Substitutions in a minibinder against an LprI family protein

The target is a lysozyme inhibitor LprI family protein from Gammaproteobacteria, possibly a single domain of it.

Target sequence: MTKAYSQIEMNQCAGLSLKAAEQELERVSKKIEEVYAHDENFLKMLEKSQSVWKESVKAEMDLMFPAPDKQKSYGSVYPLCASGFKLRLTLQRIEYLKAWLKGHSGGNACSGSIMHEYCINNEC

Starting binder sequence: NEEEEDEEIEEDIEHIIIGLEQMEMAKKLGSDKELKEAIDKVYEHLEELLKELLEKKKEREKQ

Co-folded model of the target and the binder:
């Protein structure tokens, strides 16, 4: 008797992977808030950007899995597939946000609000 | 029948592998201690199930 096909195990994987991604995104976001604490306007825009991104994830999930009856259309593996897709979207967001923690090396006129890499760990 | 059972074993193996891959990715992310322990327990459980299914697959191939 295989327990791996059981809905309980698949739901556990889905829930744990999603929670791990959410914790990492929060860790990266909090670090950005600490490094950029001096820039209140940037922090307001970061908060707004995060809110809009969360809505966009919901839309992308609906686009990938549009059927109203998920189990009927996608089977008992659906929780695993859905969490995997959401995990990939979240990892892309994390890598995008890490740009503000990496900083820029100078000479890039289009760096915008990203601080110089030296200033990430040093007072400027 | 045997053909249907073999297909079910293969499907279970594929689903376990997907679950293991997601748990491995989750292990690499930052997590508090409680979440890490939960991920490790599920990972170990899936490894045991995979081993059992692979052994079952080998036994059925000998028949």
């Amino acid at each position: 008797m295989t327990k791996a096909y059981s809905q309980i195990e698949m739901n556990q994987c889905a829930g744990l992977s999603l929670k791990a991604a959410e914790q990492e995104l929060e860790r990266v976001s909090k670090k950005i808030e600490e490094v950029y604490a001096h820039d209140e306007n940037f922090l307001k825009m970061l908060e707004k950007s995060q809110s809009v991104w969360k809505e966009s994830v919901k839309a992308e999930m609906d686009l990938m899995f549009p059927a109203p009856d998920k189990q009927k259309s996608y089977g008992s593996v659906y929780p695993l597939c859905a969490s995997g897709f959401k995990l990939r979207l979240t990892l892309q967001r994390i890598e995008y946000l890490k740009a503000w923690l990496k900083g820029h090396s100078g000479g890039n006129a289009c760096s915008g609000s990203i601080m110089h890499e030296y200033c990430i760990n040093n007072e400027c | 029948n045997e053909e249907e059972e073999d297909e079910e074993i293969e499907e279970d193996i594929e689903h376990i592998i997907i679950g293991l891959e997601q748990m491995e990715m989750a292990k690499k992310l930052g997590s508090d201690k409680e979440l890490k322990e939960a991920i490790d327990k599920v990972y170990e459980h899936l490894e045991e199930l995979l081993k059992e299914l692979l052994e079952k697959k080998k036994e059925r191939e000998k028949q």

All structures and outcomes here are predicted by computation rather than measured, and real binding may differ.

The first mutant carries L49→W in the binder's second helix, where leucine rests against the target's K3. It is a poorer predicted binder than the parent sequence, the best design so far. Tryptophan reaches the target's Y5, S6 and E9 instead, while the binder's Q22 loses its hydrogen bonds to the target. The bulky ring probably shifts the binder, at a cost far from the substitution itself.

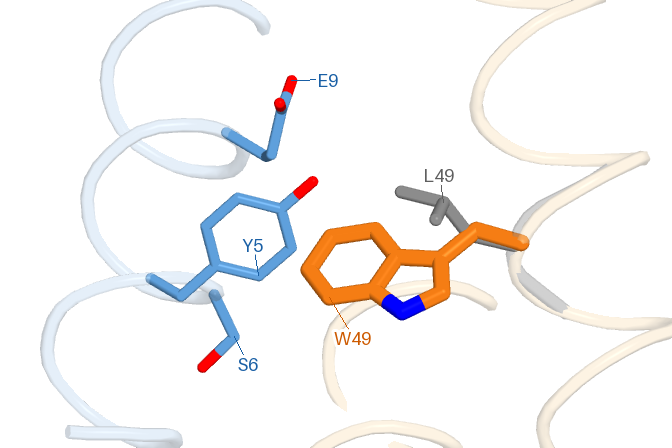
L49→W beside target Y5, S6 and E9, with the old side chain gray, the new one orange and target residues blue. Only one of the repeated predictions is pictured each time, with dashes for its possible hydrogen bonds; some don't hold up in repeat predictions, and the text doesn't count them.

Next comes H15→Q/A26→I/D32→S. In the parent sequence, H15 touches the target's Y5 and V77, A26 lies against its S17, and D32 hydrogen bonds to its Q23. The result is a large predicted loss, and the binder cannot be placed reliably. Isoleucine may crowd a space suited to alanine, but the other substitutions could equally be responsible.

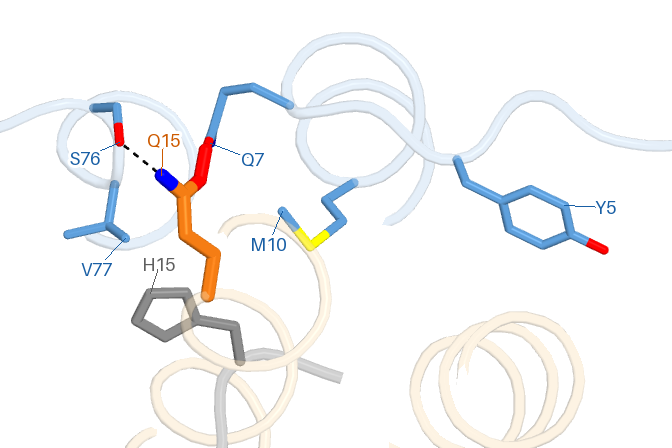
H15→Q with target Y5, M10 and V77.

G30→Y/L35→Y/H45→S alters a loop glycine whose backbone hydrogen bonds to target E24, a leucine lying against target K19, A20 and Q23, and a histidine that hydrogen bonds to target E9. This mutant is a much poorer predicted binder, with no dependable docking. Crowding at binder position 35 or a lost bond at 45 could explain it, though neither is tested alone.

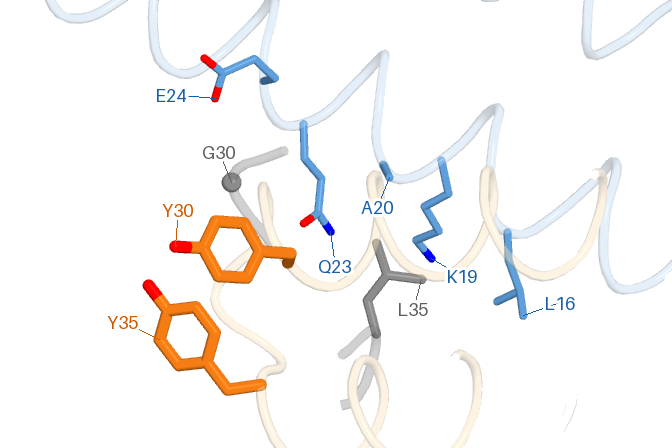
L35→Y and G30→Y near target K19, A20, Q23 and E24.

In I16→L/A26→Q, the isoleucine has no consistent target contact, and the alanine touches target S17. A large predicted loss follows, again without a trustworthy placement. Both mutants that enlarge the binder's A26 fare badly, hinting at limited room there, although each carries other changes.

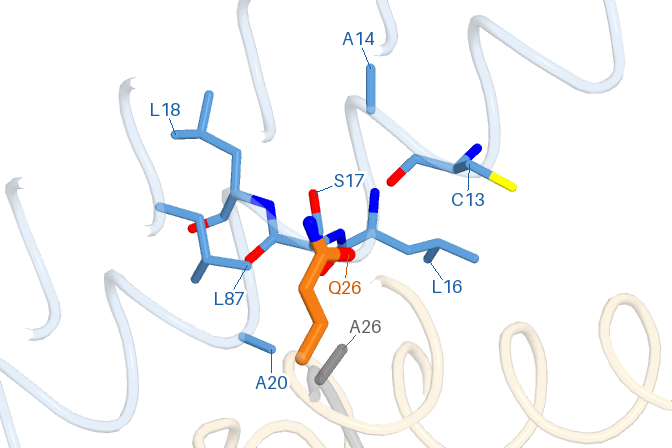
A26→Q among target C13, L16, S17 and A20.

Q22→M replaces a first-helix glutamine that touches the target's L80 and G84 and hydrogen bonds to its S83 and L80 backbone. This brings a predicted gain, and the mutant becomes the parent sequence. Methionine contacts the target's S17, L80, S83, G84 and L87. Burying a flexible, nonpolar side chain among these leucines and small residues seems to be worth more than the hydrogen bonds given up.

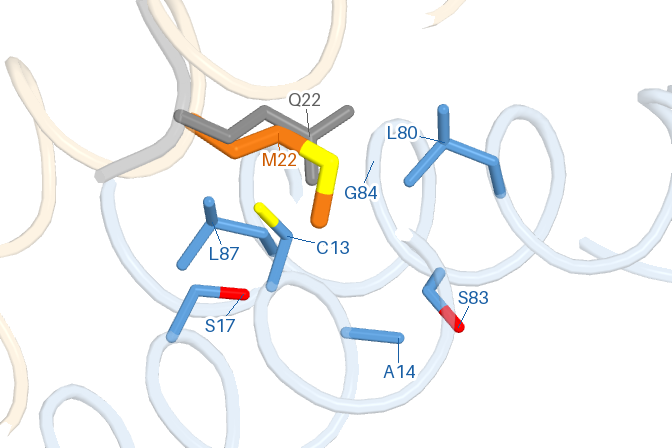
Q22→M with target S17, L80, S83, G84 and L87.

H45→Y changes the histidine that leans on and hydrogen bonds to target E9. The mutant is a far poorer predicted binder. Tyrosine still touches E9, but its hydrogen bond goes to target Y5, and the binder's I18 and M22 leave target L80. Losing the polar link to E9 may matter, though the contacts do not fully explain so large an effect.

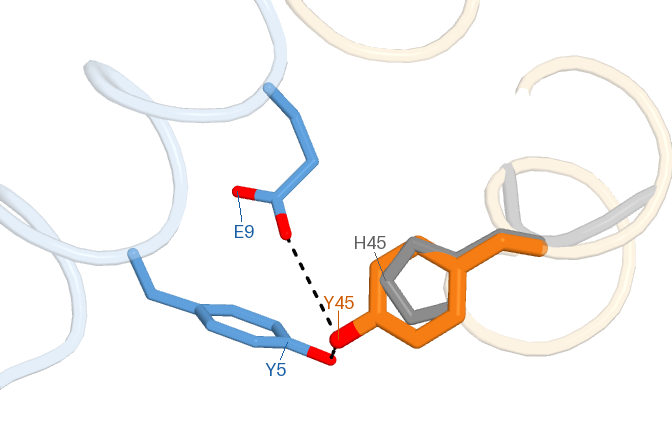
H45→Y beside target Y5 and E9.

I16→V/V42→K pairs a position that makes no regular target contact with a valine resting against target Q12 and L16. It is a better predicted binder, and both substitutions enter the parent sequence. The binder's K42 forms a salt bridge with target E9, hydrogen bonds to Q12, and lies along C13 and L16. Lysine suits such a site because its hydrocarbon stem covers nonpolar surface while its charged tip reaches an acid. It is the likelier contributor, since the binder's V16 stays off the interface, but the two are not separated. The first helix also shifts its contacts from target V77 and L80 toward S6, M10 and C13.

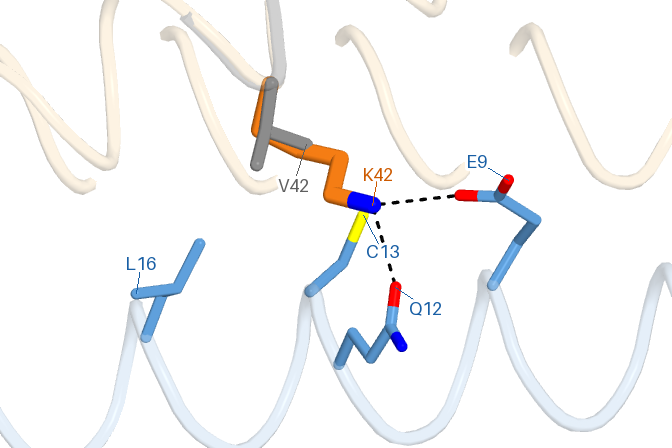
V42→K with target E9, Q12, C13 and L16.

A26→G/A38→K changes two alanines, the first against target S17 and the second just grazing target L16. The predicted loss is large. Lysine now contacts L16, but glycine only brushes the target's S17 and A20, and the first helix slips back toward target V77 and L80. Glycine removes a methyl group and tends to destabilize helices, which may outweigh any added contact.

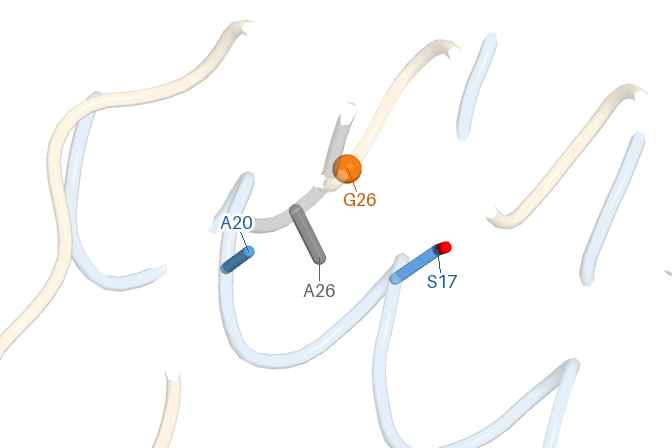
A26→G beside target S17 and A20.

L35→I/A38→K/E48→K involves the leucine against target K19, A20 and Q23, the alanine at the edge of target L16, and a glutamate with no lasting target contact. This mutant is a poorer predicted binder. Isoleucine keeps K19 and A20 but misses Q23, K38 meets target L16, and K48 finds no partner. The binder's H15 also loses its hydrogen bond to target S6. Isoleucine, branched close to the backbone, may fit less well than leucine, though the added positive charges could also contribute.

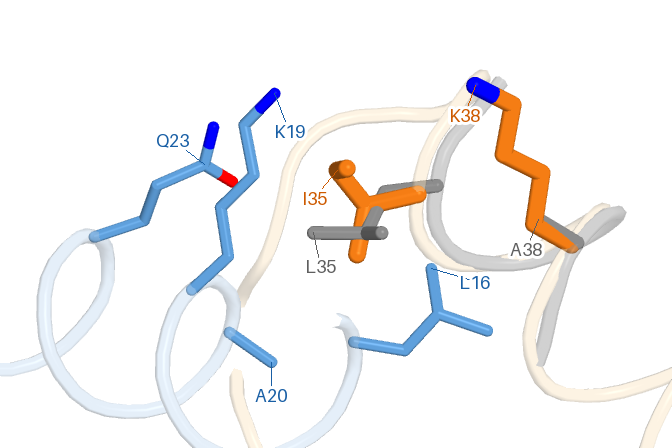
L35→I and A38→K near target L16, K19, A20 and Q23.

Now consider M22→Y/L29→R/G30→Y. The methionine at this stage touches target M10, C13 and A14, with a backbone hydrogen bond to S17. In the binder's loop, L29 contacts target A20, A21 and E24, and the G30 backbone bonds to E24. Together the substitutions give a predicted gain, and all three join the parent sequence. Y22 keeps the backbone bond and spans the target's C13, A14, S17, L80 and L87, while R29 lies against target L91 and Y30 against target R27. The ring at 22 plausibly bridges two target helices better than methionine does, but the gain belongs to the set.

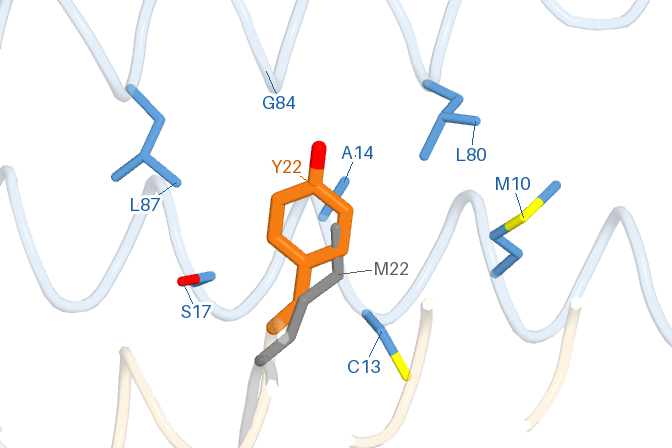
M22→Y with target C13, A14, S17, L80 and L87.

M23→A/L35→I/I39→L changes a methionine against target C13 and L16, the leucine against target K19, A20 and Q23, and an isoleucine in faint contact with target L16 and A20. The outcome is a large predicted loss, with the binder's position left uncertain. Alanine gives up most of a nonpolar side chain, making it a natural suspect, but this mutant cannot assign the blame.

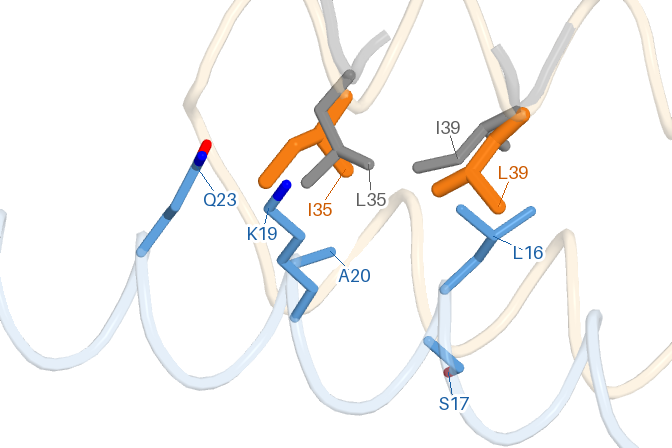
L35→I and I39→L near target L16, K19, A20 and Q23.

In G19→E/M25→R, the glycine skims target M10 and C13, and the methionine contacts target L87. The mutant is a much poorer predicted binder and has no reliable bound arrangement. Both substitutions put charge beside nonpolar surface, where shedding water is costly, and glutamate may also be too big for the space.

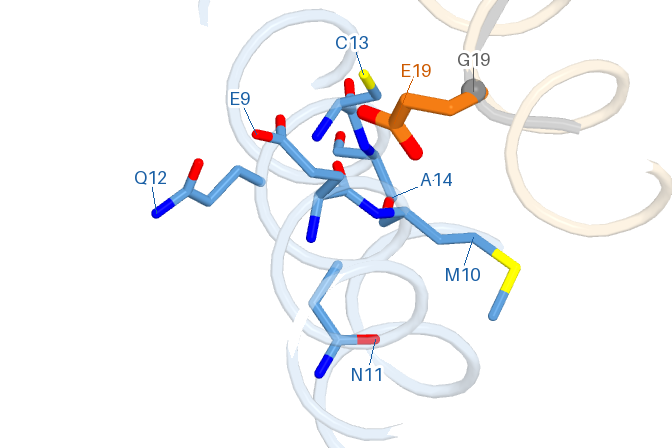
G19→E near target E9, M10 and C13.

H15→S shortens a histidine that now hydrogen bonds to target S6 and touches both S6 and M10. A predicted loss results. Serine retains only M10, and the binder's D12 also loses a contact with S6. Although serine can form hydrogen bonds, it is probably too short to make this one.

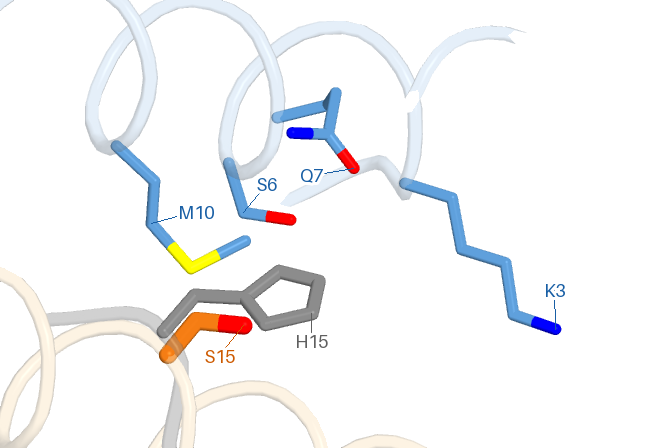
H15→S beside target S6 and M10.

Y22→M/M23→A/L35→I alters the tyrosine spanning target C13 to L87 across two helices, the methionine against target C13 and L16, and the leucine against target K19, A20 and Q23. It is a far poorer predicted binder, lacking a credible placement. Thinning two neighboring side chains may hollow out the middle of the interface.

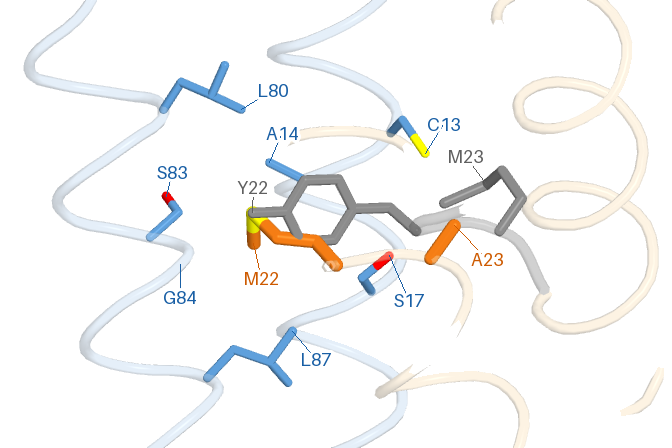
Y22→M and M23→A with target C13, S17, L80 and L87.

Y22→M by itself replaces the ring that contacts target C13, A14, S17, L80 and L87. The predicted loss is large, and the docking is again uncertain. Methionine served well here before R29 and Y30 arrived in the binder, so the new loop appears to depend on the tyrosine. What suits a position can change with its surroundings.

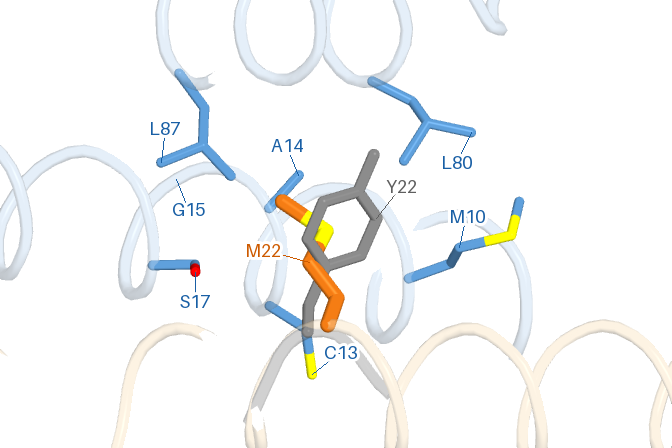
Y22→M among target C13, A14, S17, L80 and L87.

G19→A/E48→K changes the glycine lightly touching target M10 and C13 and the glutamate that stays clear of the target. This produces a large predicted loss. Alanine contacts M10 and lysine gains nothing, while in the loop, Y30 leaves target R27 and D32 loses its backbone bond to target Q23. Even a methyl group may wedge the helices apart, consistent with the G19→E mutant. However, E48→K also appears in another weaker mutant, so a charge effect remains possible.

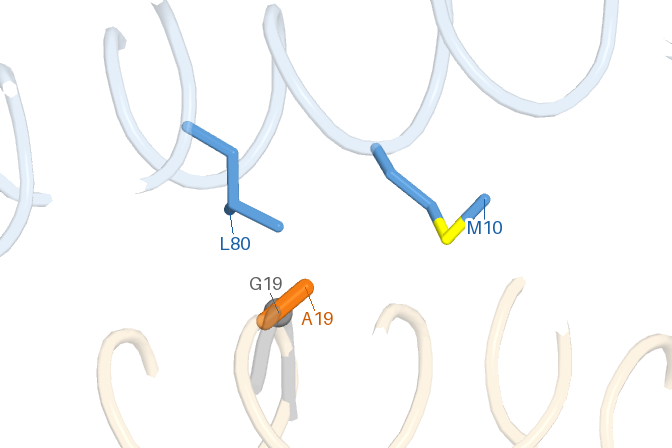
G19→A with target M10 and L80.

M23→A alone trims the methionine lying against target C13 and L16. The mutant is a much poorer predicted binder, and no convincing complex emerges. This substitution could therefore account for both earlier losses that include it, probably by leaving a nonpolar patch uncovered.

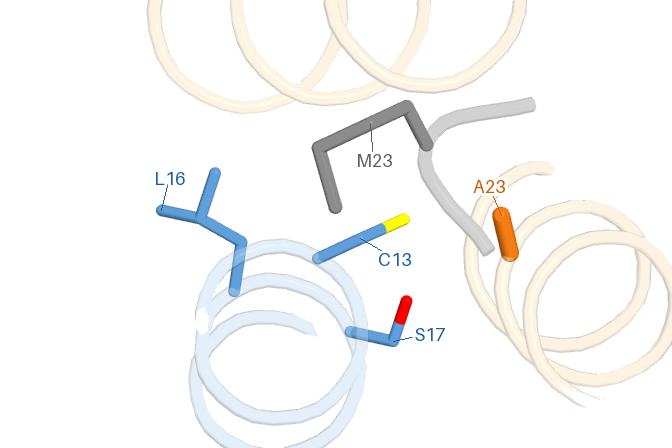
M23→A beside target C13, L16 and S17.

The best design overall carries I16→V/Q22→Y/L29→R/G30→Y/V42→K. It is a far better predicted binder than the starting sequence, and its interface is modelled with confidence.

Final binder sequence: NEEEEDEEIEEDIEHVIIGLEYMEMAKKRYSDKELKEAIDKKYEHLEELLKELLEKKKEREKQ

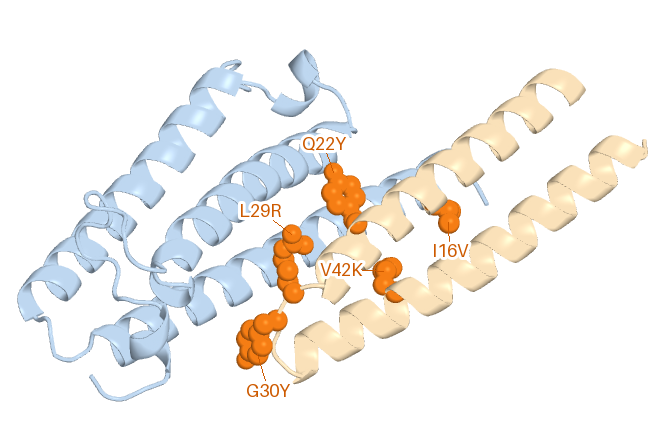
The final complex, with the target pale blue, the binder pale orange and side chains that differ from the start as orange spheres.

For this target, the predictions favor large, mostly nonpolar side chains at the center of the interface: binder Y22 between target C13, A14, L80 and L87, and binder M23 over target C13 and L16. Around them, they favor a histidine at 15 reaching target S6, and K42 and H45 as partners for target E9. With less certainty, since these changes come in groups, they favor keeping the binder's G19 and A26 small, M25 nonpolar against target L87, L35 beside target K19, A20 and Q23, and R29 and Y30 together with Y22. They argue against shrinking 15, 22 or 23, placing charge at 19 or 25, and putting larger aromatic rings at 45 or 49.